The problem at this site is mixed chemistry. The target, a putative bacterial transcriptional regulator, presents positive and negative charges alongside small polar and hydrophobic side chains, and a binder has to cover the greasy parts without leaving buried polar groups unpaired.

The target sequence: MTVNTRMVKPSLERGPGPQTEGYVISEAARLCGLSVHQIRTYLDMRLVYACSTTQAGFRLFDDSCLERLKLICSCREAGLGLPEITEFIQALDSGDERQCRAVERQIQHTIGVKRAALNRCTQALTKAAHGVKLSALKGP

The starting design, a 91-residue helical minibinder: GEITREDLIDMERFLARDPEGFEEAMRLVDERRFDEAFRILERILRRTPMSDARRRRLLRILRQLARDPFAFEDAMDVLWDRYRERRRRRQ

Modelled complex:
């Protein structure tokens, strides 16, 4: 990289990433595919915690924080509501193995039902599209 | 220049004197409408009583932040956290 020899000059005390043992909230959002607003919501709900804070007040998120954010993101993309996600996160944080397994089983069942419905939807769409092809050959 | 802890404390202190304006600016930041948020924050700093030197410094810092959306978001997160903490203490 002839252009990449230019180093990013620190001009702000916002915490420029890994050398301060974490990522600032905008970087965490980018890495997790979330908005900053979403991360603030999860912080307010105590679903995630910053690992530290810079002297200037910038919250820092380490790899373990990012894993938690990605878990929440994956569950949300799968269509799980925040109540289910909150229950699982609380079970994880409590260290109660029985509760954690119980909530996980409930979530896995919900995911299984959704997967079956999606499979049925895929099959129905394929069948309907093949029916349209036959109708198109018949005319207008 | 470097933006210090004291600069962010000062900025929140003066922005908080127009809480409705500051809160609207934060809603715009959450919607990623950064130019609109910046204009509100700049207006607050121009209207709020302070020394000319302090006003010039805070406006310079705000304008520097506004040039980089990521820096702007990071700074606004700090300001918002301080703002909510200050309001909680008053109750």
């Amino acid at each position: 990289m002839t252009v990449n020899t230019r180093m990013v000059k620190p001009s702000l005390e916002r915490g420029p990433g890994p050398q301060t043992e974490g990522y600032v909230i905008s970087e965490a959002a980018r890495l997790c595919g979330l908005s900053v607003h979403q991360i603030r919501t999860y912080l307010d709900m105590r679903l995630v915690y910053a690992c530290s804070t810079t002297q200037a007040g910038f919250r820092l998120f380490d790899d373990s924080c990012l894993e938690r954010l990605k878990l929440i993101c994956s569950c949300r993309e799968a269509g799980l509501g925040l109540p289910e996600i909150t229950e699982f996160i609380q079970a994880l944080d409590s260290g109660d193995e029985r509760q954690c397994r119980a909530v996980e089983r409930q979530i896995q069942h919900t995911i299984g039902v959704k997967r079956a419905a999606l499979n049925r939807c895929t099959q129905a769409l394929t069948k309907a599209a093949h029916g349209v092809k036959l109708s198109a050959l018949k005319g207008p | 220049g470097e933006i210090t802890r004291e600069d962010l404390i000062d900025m929140e202190r003066f922005l908080a004197r127009d809480p409705e304006g500051f809160e609207e600016a934060m809603r715009l930041v959450d919607e990623r409408r950064f130019d609109e948020a910046f204009r509100i924050l700049e207006r607050i700093l121009r209207r709020t009583p302070m020394s000319d030197a302090r006003r010039r410094r805070l406006l310079r810092i705000l304008r520097q932040l506004a040039r980089d959306p990521f820096a702007f978001e990071d700074a606004m997160d700090v300001l918002w956290d301080r703002y909510r903490e200050r309001r909680r203490r008053r109750q």

All structures and binding effects here are computed rather than measured, so they may be mistaken. The binder initially meets the target through helices 1, 2 and 5. Each mutant is made from the current lead, which begins as this starting design.

Predicted affinity with leucine in place of Asp30 stands far below that of the current lead. On binder helix 2, Asp30 rests against the target's His37, hydrogen-bonds to it and forms a salt bridge with target Arg40. Leucine is similar in size but can make neither polar interaction, which probably explains why the mutant has no reliable bound arrangement.

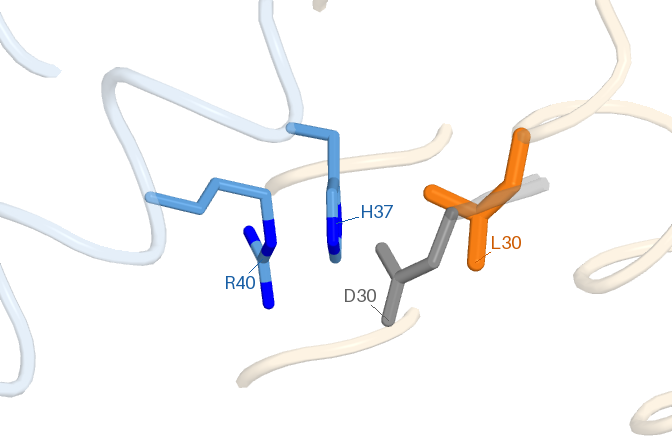
Leucine (orange) in place of binder Asp30 (gray), with target His37 and Arg40 in blue. Only one of the repeated predictions is pictured each time, with dashes for its possible hydrogen bonds; the text counts only contacts that most of the models share.

Flagging leucine in place of Asp77: probably much looser than the current lead. Asp77, on binder helix 5, lies against target Ile25 and pairs with target Arg40 and Arg59. Leucine might suit the isoleucine, but it would leave those arginines without this countercharge. That is the likely cost, though the mutant cannot be placed well enough to check.

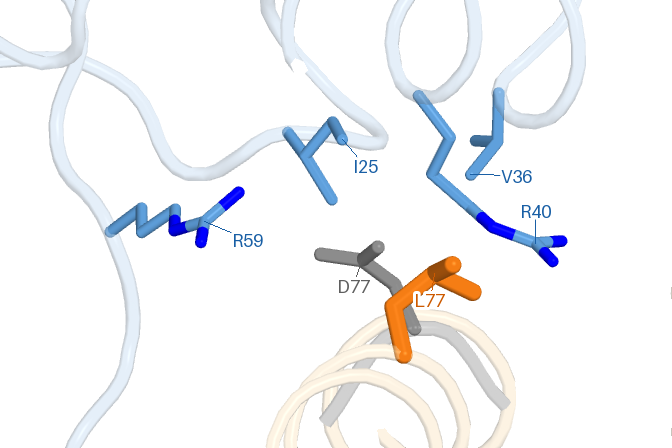
Leucine in place of binder Asp77, with target Ile25, Val36, Arg40 and Arg59.

Once leucine is in place of Met11, glutamine in place of Met26 and leucine in place of Glu73, the binder is expected to grip far more loosely than the current lead. Beforehand, Met11 on helix 1 has no stable target contact, Met26 on helix 2 grazes target Arg40, and Glu73 on helix 5 leans on target Val36. No convincing complex emerges. The methionines may support the binder's fold, but their role cannot be separated from the lost acid's.

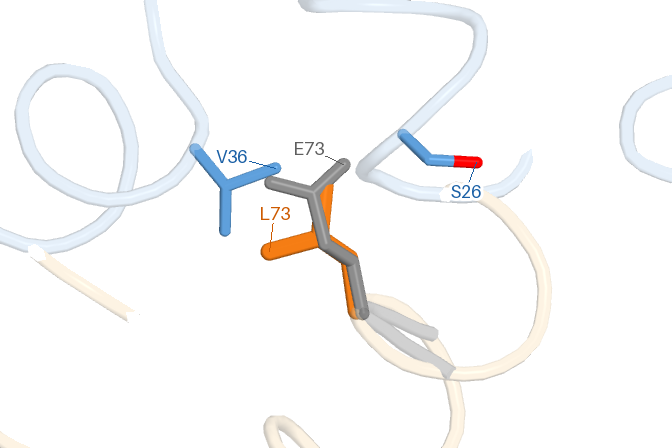
Leucine in place of binder Glu73, with target Ser26 and Val36.

Alanine in place of Arg84 likely makes a much looser binder than the current lead. Arg84, farther along helix 5, forms a salt bridge with target Asp44. Alanine has neither the reach nor the charge, and the mutant's placement becomes uncertain. My inference is that shrinking this side chain is costly when nothing else changes to compensate.

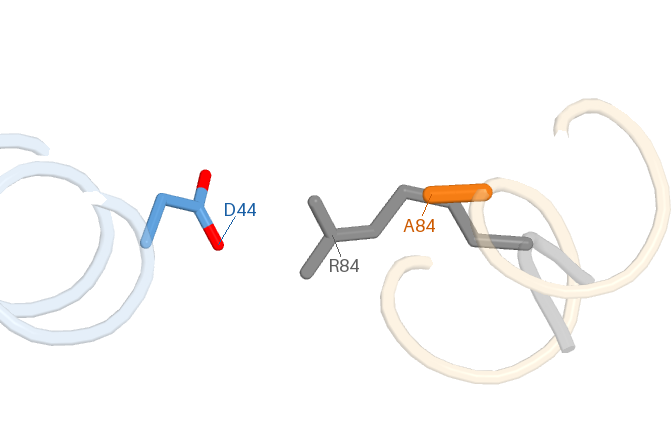
Alanine in place of binder Arg84, with target Asp44.

For the mutant with serine in place of Ile3, lysine in place of Asp30 and methionine in place of Gln64, computed binding is far weaker than the current lead's. Ile3, in the opening loop, only brushes target Glu13, and Gln64 on helix 4 has no consistent partner. Lysine at position 30 is the natural suspect, since it would face target Arg40 with a like charge, but there is no dependable structure and the mutation is not isolated.

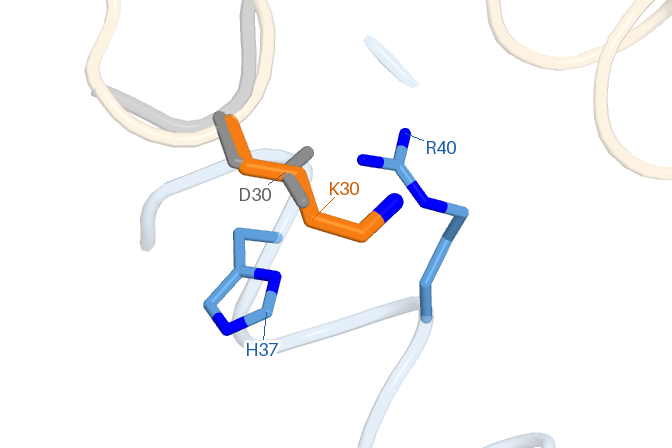
Lysine in place of binder Asp30, overlaid on the earlier design's pose, with target His37 and Arg40.

Modelled affinity with asparagine in place of Asp68 falls far below the current lead's. This binder loop residue has no steady contact with the target, yet swapping its acid for an amide leaves the complex poorly defined. The contacts do not explain this. The charge might help organize the loop before helix 5.

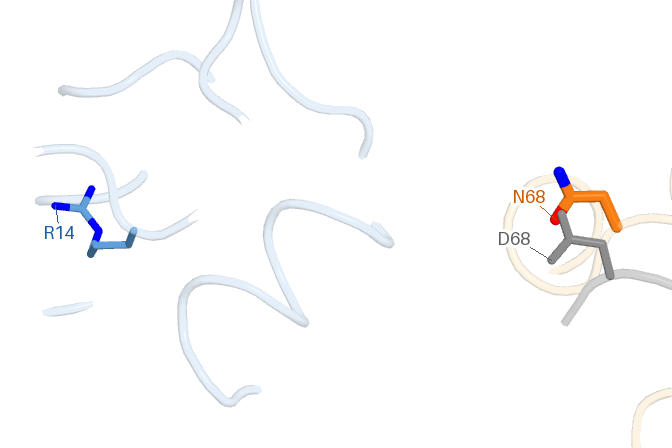
Asparagine in place of binder Asp68, with target Arg14.

Flagging phenylalanine in place of Leu8: probably tighter than the current lead. Leu8 on helix 1 sits against target Phe58. Phenylalanine keeps that contact and extends to target Ala56, so the broader ring plausibly covers more of this nonpolar patch. This mutant becomes the current lead, and Phe8 is carried forward.

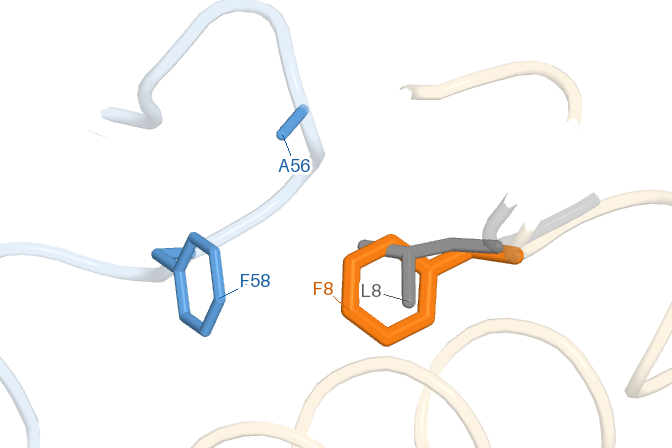
Phenylalanine in place of binder Leu8, with target Ala56 and Phe58.

Once aspartate is in place of Glu73, the binder is predicted to hold the target more loosely than the current lead does. The shorter acid still touches target Val36, but the binder shifts. Its Phe70 leaves target Ser26, its Trp80 settles against target Arg40, and its Arg88 comes near the like-charged target Arg46. Keeping the charge is apparently not enough, perhaps because side-chain length helps set how helix 5 sits.

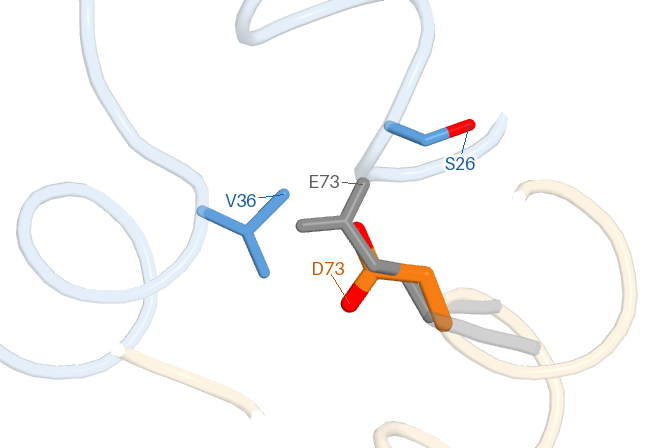
Aspartate in place of binder Glu73, with target Ser26 and Val36.

Asparagine in place of Arg5, glutamate in place of Asp30 and asparagine in place of Ala75 likely make a far looser binder than the current lead. In that lead, Arg5 on helix 1 lies along target Gln55 and Ala56, and Ala75 on helix 5 just reaches target Phe58. Glutamate could be too long for target His37 and Arg40, and an amide could be awkward beside Phe58. With no trustworthy geometry for the mutant, neither idea can be singled out.

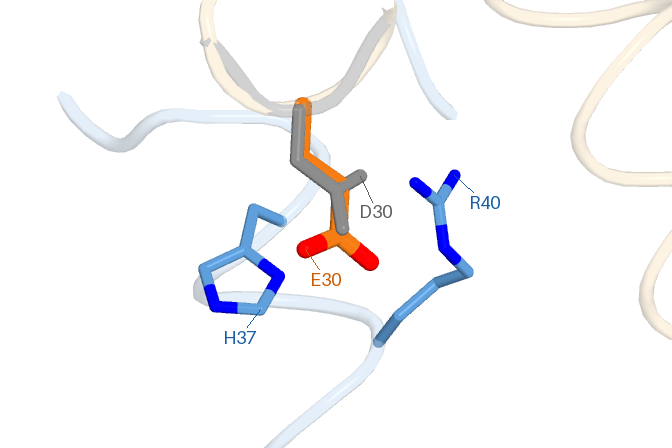
Glutamate in place of binder Asp30, overlaid on the earlier design's pose, with target His37 and Arg40.

For the mutant with tryptophan in place of Phe8, lysine in place of Glu73 and valine in place of Arg84, predicted binding is much weaker than the current lead's. It enlarges the ring at target Ala56 and Phe58, reverses a charge beside target Val36 and removes the salt-bridge partner of target Asp44. No clear binding mode remains, and tryptophan alone cannot be judged from this.

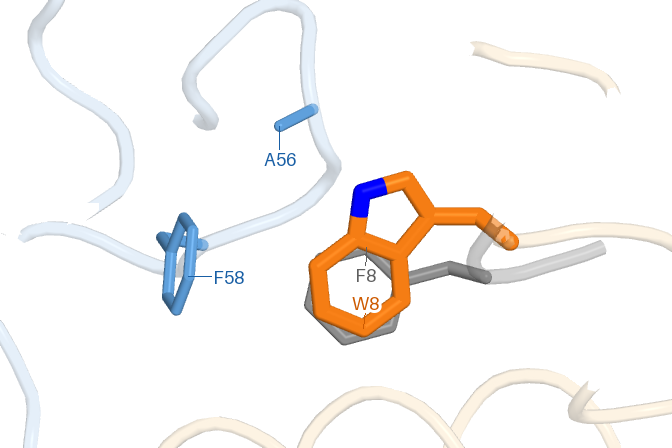
Tryptophan in place of binder Phe8, overlaid on the earlier design's pose, with target Ala56 and Phe58.

Computed affinity with tyrosine in place of Arg5 stands far below that of the current lead. Arginine covers target Gln55 and Ala56, whereas tyrosine keeps only Ala56. The binder also moves, and its Asp77 loses the salt bridge to target Arg40. The penalty may therefore arise partly away from the mutation, through a change in how the whole binder sits.

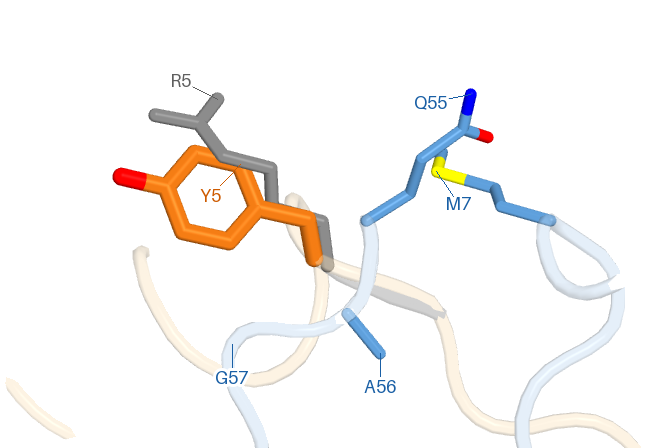
Tyrosine in place of binder Arg5, with target Met7, Gln55, Ala56 and Gly57.

Flagging proline in place of Ala75: probably far looser than the current lead. Alanine's contact with target Phe58 is marginal, but it sits within helix 5, among the binder's interface residues Asp74, Asp77 and Val78. Proline lacks the backbone NH for a helical hydrogen bond, so a distorted helix is a reasonable explanation for the unsettled complex.

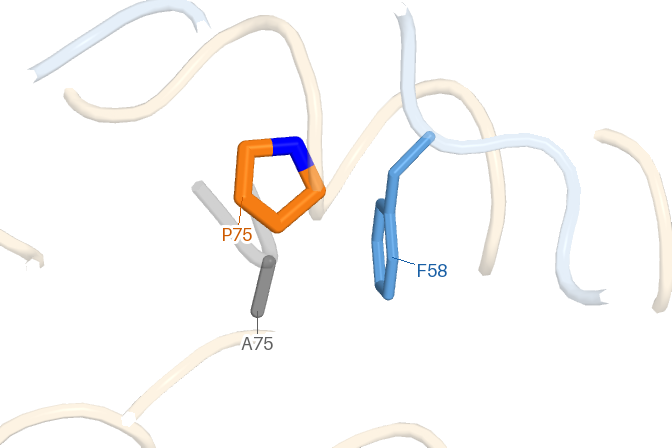
Proline in place of binder Ala75, with target Phe58.

Once proline is in place of Glu2, leucine in place of Arg5 and tyrosine in place of Val78, the expected grip is much looser than the current lead's. Glu2 in the opening loop only skims target Lys9, while Arg5 contacts target Gln55 and Ala56. Val78 on helix 5 fits against target Gly57 and Phe58, where tyrosine may be too bulky. The mutant has no reliable placement, and losing Arg5 could matter as well.

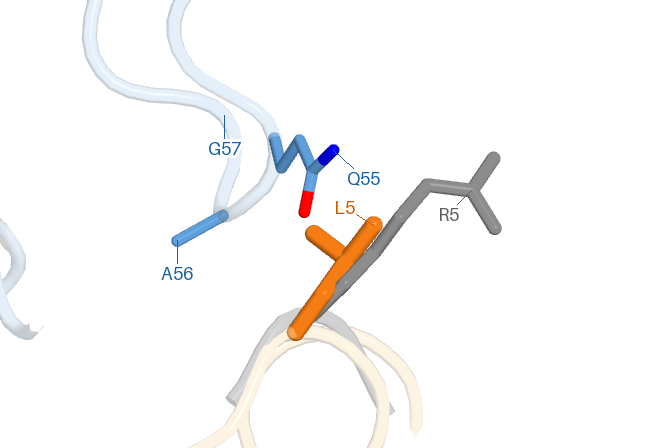
Leucine in place of binder Arg5, overlaid on the earlier design's pose, with target Gln55, Ala56 and Gly57.

Asparagine in place of Asp30, tyrosine in place of Val78 and glutamate in place of Arg84 likely give a much looser binder than the current lead. Asparagine cannot form the salt bridge with target Arg40, tyrosine may crowd target Gly57, and glutamate would face target Asp44 with a like charge. Any of these could account for the lack of a credible complex.

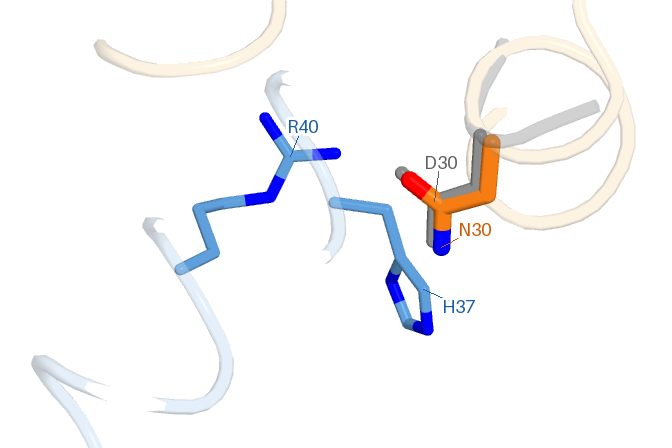
Asparagine in place of binder Asp30, overlaid on the earlier design's pose, with target His37 and Arg40.

For the mutant with asparagine in place of Arg5, valine in place of Ala75 and leucine in place of Arg84, modelled binding is about on par with the current lead's. Asn5 only grazes target Gln55, and Leu84 gives up the bridge to target Asp44. However, the binder repositions, Val75 presses against target Phe58, and binder Arg82 hydrogen-bonds to the backbone of target Ala56. Gains plausibly offset losses, so neither replaced arginine seems indispensable. The current lead stays.

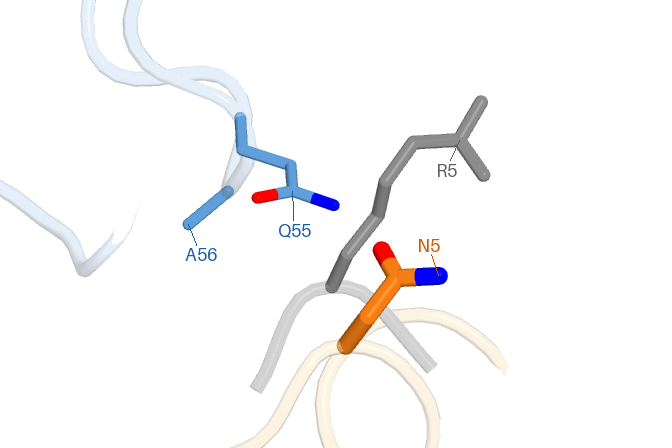
Asparagine in place of binder Arg5, with target Gln55 and Ala56.

Predicted affinity with leucine in place of Ile3, asparagine in place of Phe14 and alanine in place of Arg86 stands above that of the current lead. Position 3 brushes target Ala56 before and after, and positions 14 (helix 1) and 86 (helix 5) have no lasting target contact in either design. The binder shifts, but the contacts do not explain the gain. All three mutations are carried forward.

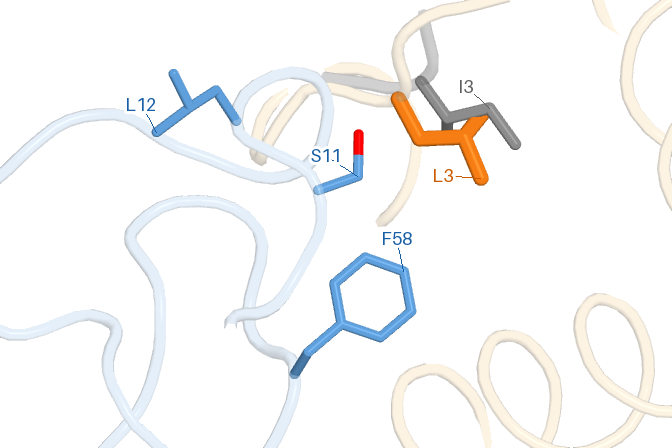
Leucine in place of binder Ile3, with target Ser11, Leu12 and Phe58.

Flagging arginine in place of Glu73: probably much looser than the current lead. Glu73 now touches target Ser26 and Val36 only lightly, yet the mutant finds no well-defined seat. A long cation may be unwelcome near this arginine-bearing target face. Taken with the aspartate mutant, this suggests that both length and charge matter.

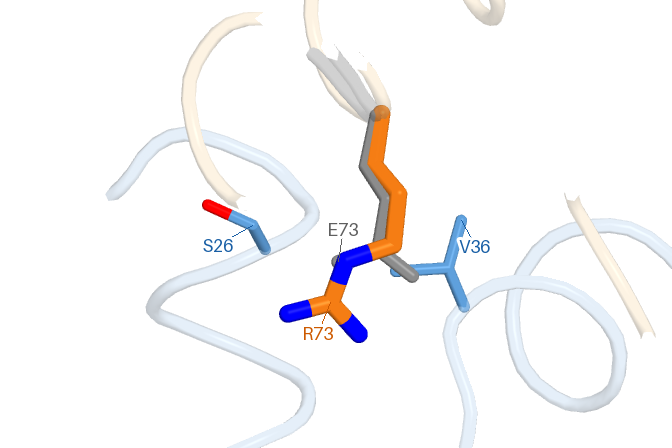
Arginine in place of binder Glu73, overlaid on the earlier design's pose, with target Ser26 and Val36.

Once glutamate is in place of Asp30, aspartate in place of Glu73 and alanine in place of Val78, the binder is predicted to grip far more loosely than the current lead. Every charge is preserved, but the acids change their reach toward target His37, Arg40 and Val36, and alanine offers less surface to target Gly57 and Phe58. Poorer shape matching is a plausible cause, though the bound geometry is unresolved.

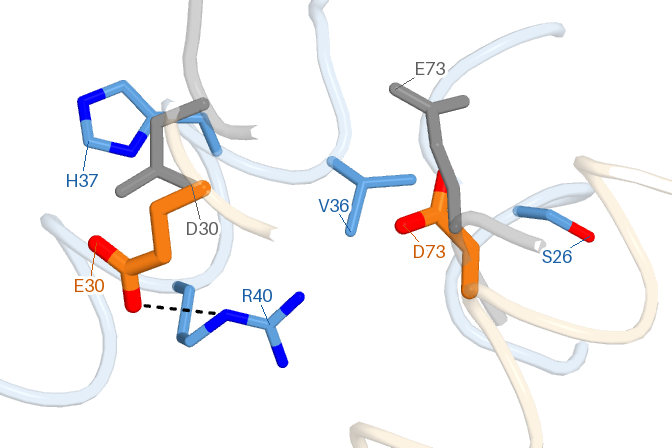
Glutamate in place of binder Asp30 and aspartate in place of Glu73, with target Ser26, Val36, His37 and Arg40.

Proline in place of Glu2, leucine in place of Ala71 and glutamate in place of Asp81 likely make a tighter binder than the current lead. On helix 5, Leu71 reaches target Leu12, where alanine had no steady contact, and as the binder shifts its Leu3 joins in against Leu12. Asp81 scarcely reaches target Arg59, whereas the longer Glu81 lies against it and forms a salt bridge, despite approaching the like-charged target Asp44. Pro2 picks up a light touch on target Gly15. Both the new packing and the ion pair may help, but neither is isolated. All three mutations are kept.

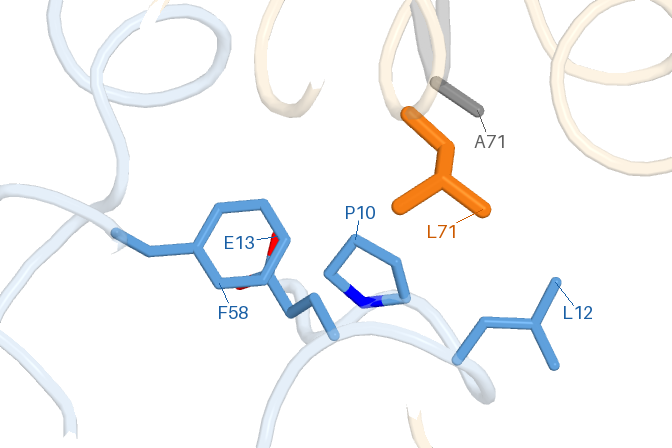
Leucine in place of binder Ala71, with target Pro10, Leu12, Glu13 and Phe58.

That mutant is the best design overall, with a confidently modelled interface and predicted binding far stronger than at the start. It differs from the starting design by Pro2, Leu3, Phe8, Asn14, Leu71, Glu81 and Ala86.

The final sequence: GPLTREDFIDMERNLARDPEGFEEAMRLVDERRFDEAFRILERILRRTPMSDARRRRLLRILRQLARDPFLFEDAMDVLWERYREARRRRQ

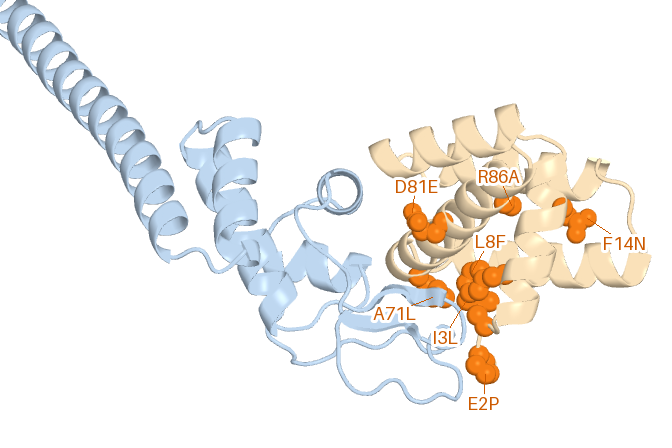
The final complex, with the target in pale blue, the binder in pale orange and side chains that differ from the start as orange spheres.

For this target, the predictions favor well-placed acids facing its arginines. On the binder, that means Asp30 at target His37 and Arg40, Asp77 at target Arg40 and Arg59, and probably the longer Glu81 at target Arg59. Binder position 73, beside target Val36, does best as glutamate. Binder Asp74 hydrogen-bonds to target Ser26, and binder Phe70 rests on target Ser26 and Arg30, though neither is tested by mutation.

Around those charges, the predictions favor fitted hydrophobic side chains: phenylalanine at binder position 8 over target Ala56 and Phe58, valine at 78 against target Gly57 and Phe58, and leucines at 3 and 71 on target Leu12. Only the phenylalanine is supported by a single mutation. Binder Arg5 and Arg84, the latter paired with target Asp44, are worth keeping unless other contacts compensate.

The predictions argue against replacing binder Asp30 or Asp77 with a hydrophobic residue, shortening Glu73 or reversing its charge, putting tyrosine at position 5 and placing proline within helix 5. They also disfavor asparagine in place of binder Asp68, so a residue without a steady target contact is not automatically free to change.